# Mutations in a minibinder against a MarR-type protein

The target is a bacterial protein containing a MarR-type helix-turn-helix domain. Its site runs along a helix bearing aromatic, polar and charged side chains, and extends onto neighbouring loops and helices.

Target sequence: MPAPKVTPPASTASLPAEQQIALKLWVTLARAFAAVNEQATQDARGHGLSLTEFAVLELLYHRGPTLQGEIQKRILVSSGGITFLVDRLVEKGLVERRTCAEDKRARYAALTSQGRRLMHRIFPRHARRIAAAMRGLGVAEQREATRLLKQLGLAAAAADAPP

Starting binder, 81 residues: DIFLEYFRAPRLLFMQGVKNMFLPGEADGLKKSLDKQFDEAEAKYDPNQPFDEFAKEVAELLKKLQKEVDAHAEELRKAMQ

This is the structural model for those sequences.
Amino acid sequence: MPAPKVTPPASTASLPAEQQIALKLWVTLARAFAAVNEQATQDARGHGLSLTEFAVLELLYHRGPTLQGEIQKRILVSSGGITFLVDRLVEKGLVERRTCAEDKRARYAALTSQGRRLMHRIFPRHARRIAAAMRGLGVAEQREATRLLKQLGLAAAAADAPP
Amino acid sequence: DIFLEYFRAPRLLFMQGVKNMFLPGEADGLKKSLDKQFDEAEAKYDPNQPFDEFAKEVAELLKKLQKEVDAHAEELRKAMQ
Repeated sequence: MPAPKVTPPASTASLPAEQQIALKLWVTLARAFAAVNEQATQDARGHGLSLTEFAVLELLYHRGPTLQGEIQKRILVSSGGITFLVDRLVEKGLVERRTCAEDKRARYAALTSQGRRLMHRIFPRHARRIAAAMRGLGVAEQREATRLLKQLGLAAAAADAPP
Repeated sequence: DIFLEYFRAPRLLFMQGVKNMFLPGEADGLKKSLDKQFDEAEAKYDPNQPFDEFAKEVAELLKKLQKEVDAHAEELRKAMQ
């Protein structure tokens, strides 16, 4: 008995409905993220920071001194990217590196006094700009979207993230 | 077209990441080179190829381009010294 011929789909309309819905969600998610991310980027640039530099400062501002490898994982940058970012922030006087006496291989980053004062001043403005970017949804809708996106992200990470 | 949507969404996200990483003026040549490589890949798009092969090619392209981004960041880091 000959095997049936299988032709790859040429358009979304030829996929099973479940796949069409999933791909629509994927594209919608990417576009929504990019639009909000652009507002965050413009705000950070207004303070002389790239958005990823701002992300490092924000993490340190709320969590205190943090291992460089942990910062890398939390802000989702490459190992080359995190080294570049931390070096830039040290050069700007906003971050300092610390070593641990009990483990000299431990590379911590921490805000300087200058970095802490800067984040204290600019973080509330950044938060307001992000909130403004979210106003296409009412507060209840934002809470529901948060719940749904957390569910999606946790399930996706479990499926695709072997160590 | 599903293949183009599958390609253009990760392209959008990748280029947003490059924009997030660098200040204005630090990556103009890099961004132009990356856009050219994405344009070339899009121009080679074959709607009749198996979707899994296309998806693998996109993933490989993104890995290659990430190495170029990392190399550019390293060049900027060394110039600070």

All structures and outcomes described here are model predictions, and none comes from an experiment. Each mutant is made from, and compared with, the best design so far.

## p.Gln16Arg

Gln16, in binder helix 1, rests against target Asn37 and hydrogen-bonds to target Glu38. With arginine here, the mutant outperforms the starting design in silico and becomes the best design so far. Arg16 forms a salt bridge with the target's Glu38, hydrogen-bonds to its Asn37 and Thr41, and touches its Ala34. A long, positive side chain with several hydrogen-bond donors probably suits this polar, acidic patch.

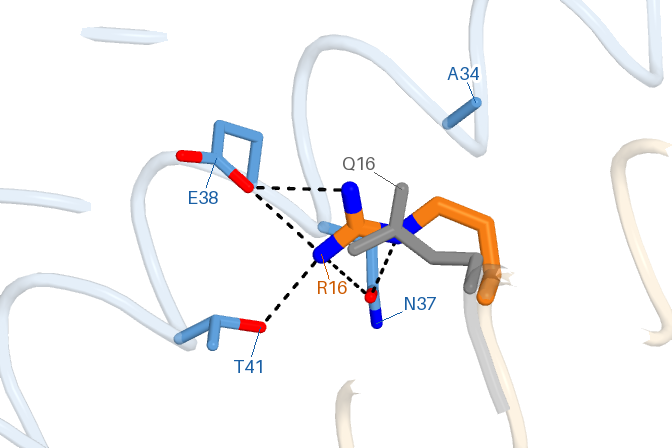
The p.Gln16Arg mutation beside target Ala34, Asn37, Glu38 and Thr41, with the old side chain gray, the new one orange and target residues blue. Each close-up shows one of several predicted models, with close polar atoms joined by dashes; only those that persist from model to model count as bonds in the text.

## p.Phe22Ile/p.Gln66Phe/p.Ala73Ser

Binder Phe22, in a loop, and Ala73, in helix 3, both lie against target Phe84, while binder Gln66 grazes target Ser78. This mutant ranks far lower and is dropped. Ile22 keeps a backbone hydrogen bond to target Arg45 but loses Phe84, Ser73 still touches Phe84, and Phe66 finds no lasting contact. Losing the contact between aromatic rings is a plausible cause, although no mutation is isolated.

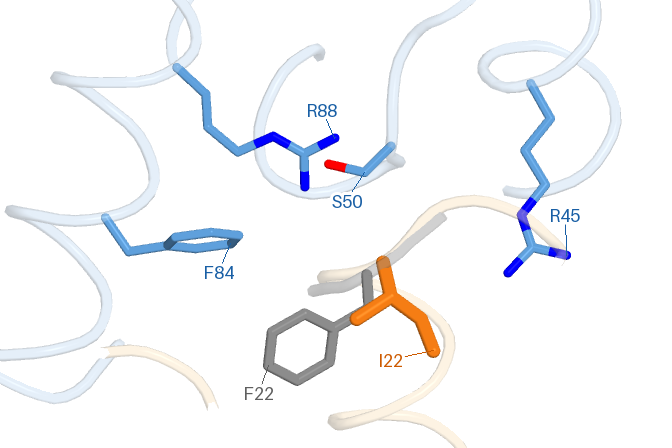
The p.Phe22Ile mutation with target Arg45, Ser50, Phe84 and Arg88.

## p.Ile2Met/p.Glu5Asp/p.Asn48Gln

In binder helix 1, Ile2 touches target Thr12 and Leu23, and Glu5 pairs with target Arg31; the binder's loop residue Asn48 brushes target Pro8 to Ala10. The ranking is essentially unchanged, and the mutations are not kept. Met2 retains only Thr12, Asp5 preserves the salt bridge, and Gln48 stays peripheral, suggesting that this end of the interface tolerates conservative changes.

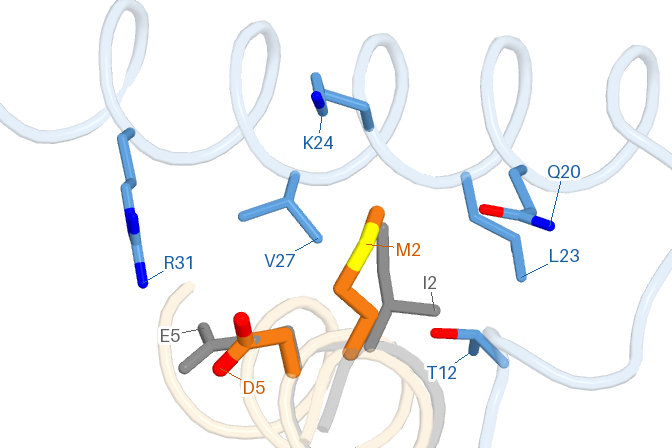
The p.Ile2Met and p.Glu5Asp mutations near target Thr12, Leu23, Val27 and Arg31.

## p.Pro10His/p.Lys31Arg/p.Phe54Leu

Pro10, in binder helix 1, scarcely reaches target Trp26. Lys31, in helix 2, sits near the like-charged target Arg45, and Phe54, in helix 3, has no persistent target contact. The combination ranks higher, and all three mutations are carried forward.

His10 now lies against Trp26, while neither binder Arg31 nor Leu54 steadily touches the target. The gain could reflect the new ring contact, removal of a helix-disrupting proline, or less charge repulsion. These contributions cannot be separated here.

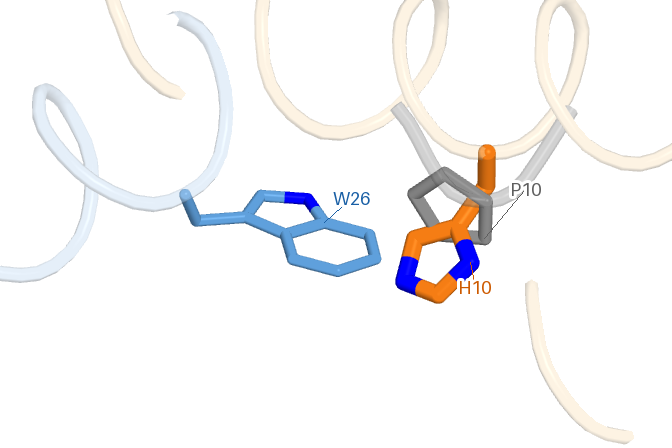
The p.Pro10His mutation next to target Trp26.

## p.Leu12Ala

Leu12, in binder helix 1, leans on target Arg31 and Ala34. Shortened to alanine, it gives a mutant that underperforms in silico, so leucine stays. Ala12 has no stable target contact, and binder Ala9 also loses its contact with target Trp26. A methyl group appears too short to reach the target helix from this position.

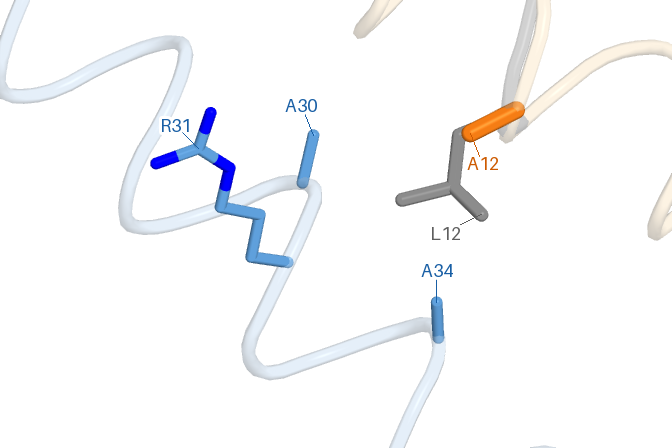
The p.Leu12Ala mutation with target Ala30, Arg31 and Ala34.

## p.Phe3His

Near the start of binder helix 1, Phe3 contacts target Thr12 and Leu15. Histidine leaves the ranking about level and is not adopted. His3 touches target Ser11 and Thr12, so the more polar ring may simply trade one peripheral contact for another.

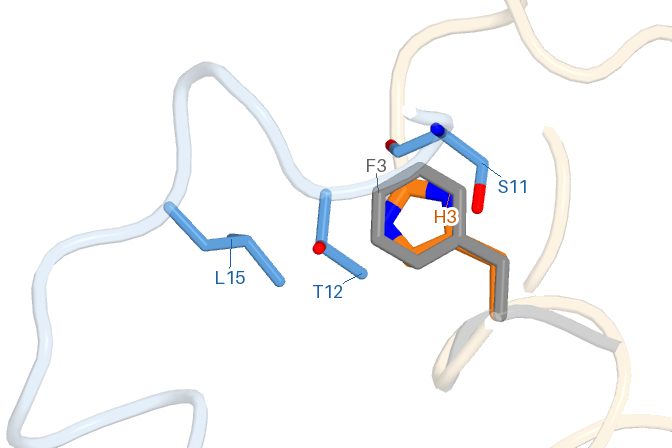
The p.Phe3His mutation with target Ser11, Thr12 and Leu15.

## p.Asn20Leu/p.Phe22Leu/p.Glu26Asp

Asn20, late in binder helix 1, hydrogen-bonds to target Asn37 and Thr41 and makes backbone bonds with target Leu51 and Thr52. In the following loop, Phe22 meets target Phe84 and Glu26 pairs with target Arg88. The mutant underperforms by a wide margin in silico and is discarded.

Leu20 keeps the backbone bonds but cannot make the side-chain ones. Leu22 and Asp26 retain their partners, though binder Met21 loses target Val77 and Phe84. The missing polar bonds at position 20 are a likely cause, but the other mutations may contribute.

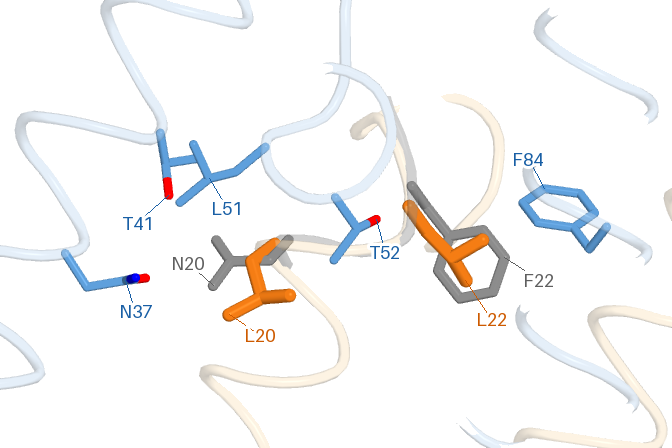
The p.Asn20Leu and p.Phe22Leu mutations with target Asn37, Thr41, Leu51, Thr52 and Phe84.

## p.His10Pro/p.Arg16Gln/p.Leu54Phe

Three binder positions return to their starting residues: His10, which touches target Trp26; Arg16, which bonds to target Asn37, Glu38 and Thr41; and Leu54, which lacks a steady target partner. The result ranks lower, and the reversions are rejected. Pro10 hardly reaches Trp26, and Phe54 gains no contact. Gln16 hydrogen-bonds to Asn37 and Glu38 but lacks the salt bridge and the Thr41 bond, which probably explains part of the decline.

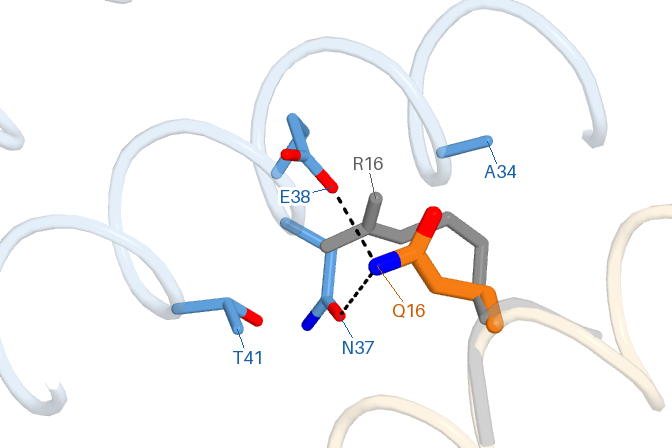
The p.Arg16Gln mutation with target Ala34, Asn37, Glu38 and Thr41.

## p.Arg16Leu

Leucine alone replaces binder Arg16, the partner of target Asn37, Glu38 and Thr41. The mutant ranks lower, and arginine is retained. Leu16 settles against target Phe33, Ala34 and Asn37 without any hydrogen bond or salt bridge. Nonpolar packing apparently does not make up for those polar interactions.

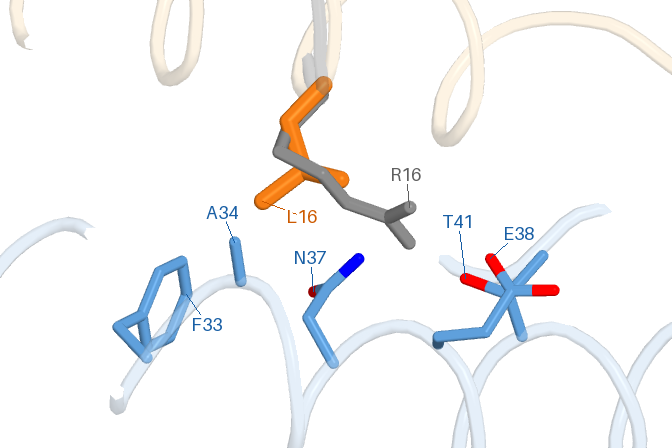
The p.Arg16Leu mutation with target Phe33, Ala34, Asn37, Glu38 and Thr41.

## p.Arg16Gln/p.Lys19Asn/p.Asn48Gly

Binder Arg16 and Lys19 both form salt bridges with target Glu38, and binder Asn48 hydrogen-bonds to the backbone of target Ala10. In silico, this mutant underperforms the best design so far and is set aside. Gln16 bonds to the backbone of target Ala34, Asn19 keeps only a backbone bond to target Arg45, and Gly48 skims target Pro9. Leaving Glu38 without its positive partners is the likeliest explanation.

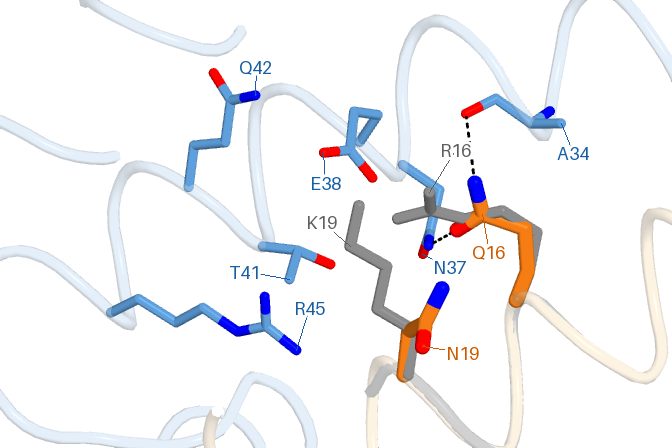
The p.Arg16Gln and p.Lys19Asn mutations near target Ala34, Asn37, Glu38 and Arg45.

## p.Asn48Gly

Binder Asn48, with its hydrogen bond to target Ala10, is now changed by itself. The mutant ranks about the same and is not kept. Gly48 loses the bond and only brushes target Ser11. That bond seems dispensable, which points to positions 16 and 19 as the source of the preceding decline.

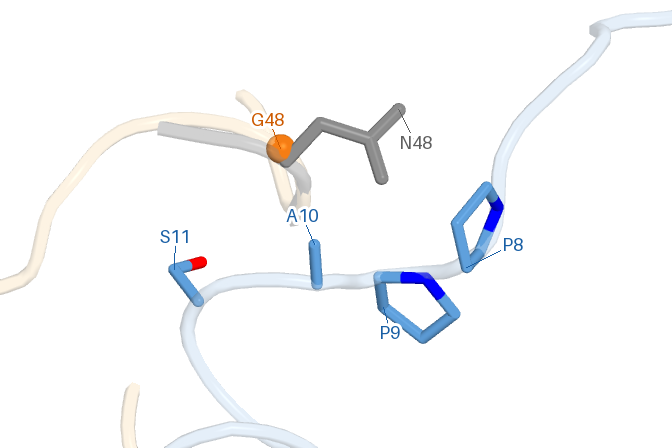
The p.Asn48Gly mutation with target Pro8, Pro9, Ala10 and Ser11.

## p.Asp52Trp

Asp52, in binder helix 3, makes no sustained contact with the target. Tryptophan makes no appreciable difference to the ranking, so aspartate remains. Trp52 also finds no steady partner, suggesting that bulk adds little outside the interface.

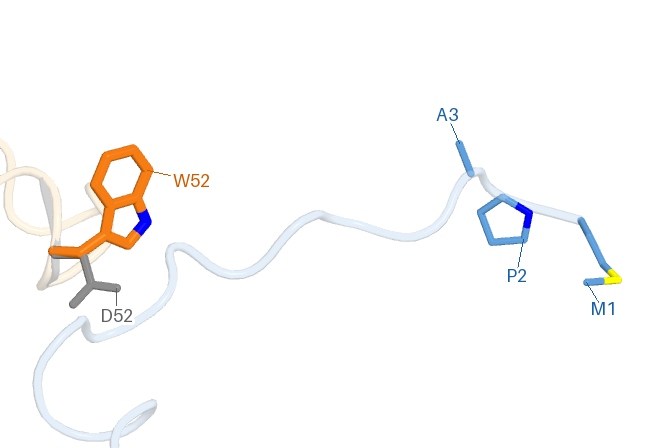
The p.Asp52Trp mutation with target Met1, Pro2 and Ala3.

## p.Phe3Lys/p.Leu12Arg/p.Ala73Pro

Binder Phe3 touches target Thr12 and Leu15, binder Leu12 touches target Arg31 and Ala34, and binder Ala73 touches target Phe84. The mutant ranks on a par with the best design so far, which stays in place.

Lys3 only grazes Leu15. Arg12 preserves leucine's contacts despite the like charge of Arg31, so reach may matter more than hydrophobicity here. Pro73 still meets Phe84, although binder Asp70 loses its hydrogen bond to target Ser78. The contacts do not explain why a proline is tolerated within helix 3.

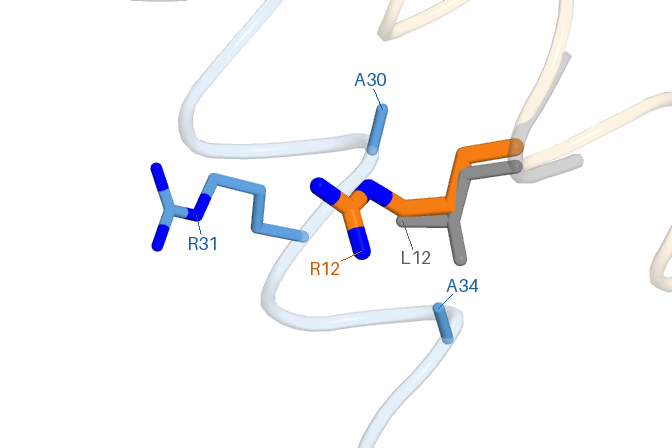
The p.Leu12Arg mutation with target Ala30, Arg31 and Ala34.

## p.Lys19His/p.Asn20Ile/p.Asp70Thr

On the binder, Lys19 pairs with target Glu38, Asn20 bonds to target Asn37 and Thr41, and Asp70 bonds to target Ser78. Together the mutations rank lower and are not carried forward. His19 replaces the salt bridge with a hydrogen bond, Ile20 loses the side-chain bonds while keeping the backbone ones, and Thr70 scarcely meets Ser78. Each mutation gives up a polar interaction, so the cost may be shared.

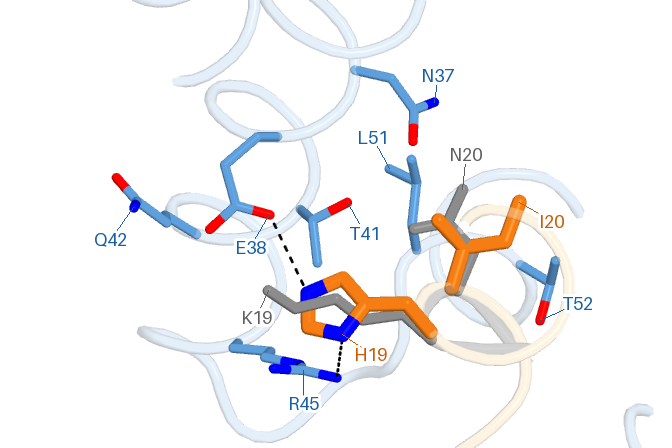
The p.Asn20Ile and p.Lys19His mutations near target Asn37, Glu38, Thr41, Arg45, Leu51 and Thr52.

## p.Asp52Phe

Binder Asp52, which has no regular target partner, becomes phenylalanine. The ranking holds roughly steady, and the mutation is left out. Like tryptophan, Phe52 makes no lasting contact, consistent with a position that contributes little to the interface.

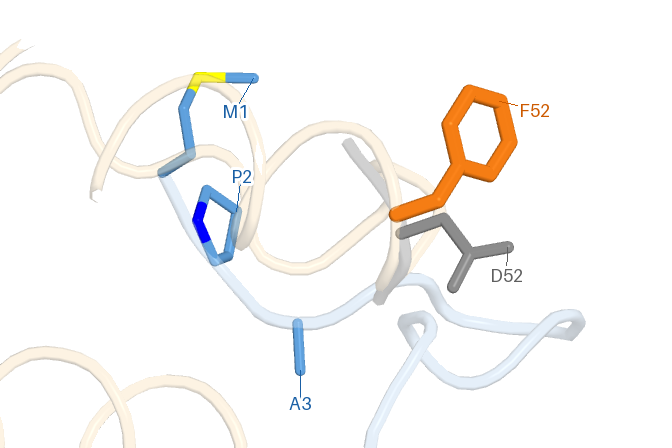
The p.Asp52Phe mutation with target Met1, Pro2 and Ala3.

## p.Leu13Gln/p.Arg16Tyr/p.Asp70Tyr

Leu13, in binder helix 1, nestles among target Trp26, Ala30 and Phe33. Binder Arg16 engages the patch around target Glu38, and binder Asp70 bonds to target Ser78. This mutant ranks far lower and is discarded.

Gln13 retains only a faint contact with Trp26. Tyr16 hydrogen-bonds to Glu38 but has no charge to pair with it, and Tyr70 lies against target Ser78 and Gly81 without a hydrogen bond. Placing a polar residue in the hydrophobic patch probably compounds the loss of arginine, though the individual effects are unresolved.

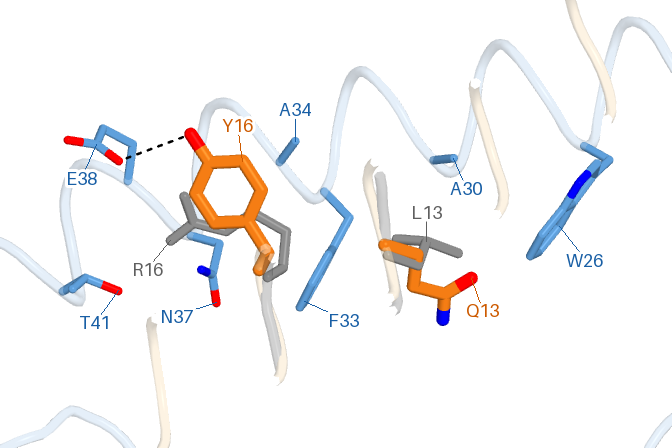
The p.Arg16Tyr and p.Leu13Gln mutations near target Trp26, Ala30, Phe33, Asn37 and Glu38.

## Final design and the target's preferences

The overall best design carries p.Pro10His/p.Gln16Arg/p.Lys31Arg/p.Phe54Leu. It outperforms the starting design in silico, and its interface is predicted with confidence.

Final sequence: DIFLEYFRAHRLLFMRGVKNMFLPGEADGLRKSLDKQFDEAEAKYDPNQPFDELAKEVAELLKKLQKEVDAHAEELRKAMQ

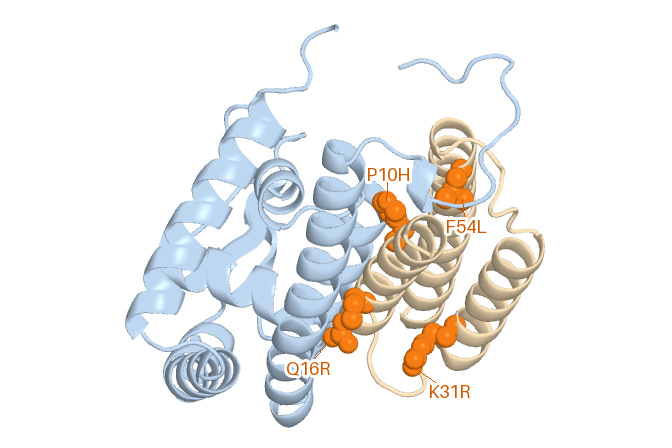
The whole final complex, with the target pale blue, the binder pale orange and side chains that differ from the start as orange spheres.

The predictions favor a binder helix 1 that matches the changing chemistry along the target helix. Opposite target Asn37, Glu38 and Thr41, they favor positive charges and hydrogen-bond donors: most clearly Arg16, with Lys19 and Asn20 supported only by combined mutations. Binder position 12 appears to need a side chain long enough to reach target Arg31 and Ala34. Combined mutations also suggest keeping hydrophobic Leu13 and the His10 ring beside target Trp26, and aromatic Phe22 against target Phe84, which binder Met21 and helix 3 also contact.

The predictions argue against uncharged residues at binder position 16 and alanine at 12, and less directly against nonpolar residues at 20 or a polar one at 13. The substitutions tried at binder positions 2, 3, 5, 48 and 52 offer no predicted gain.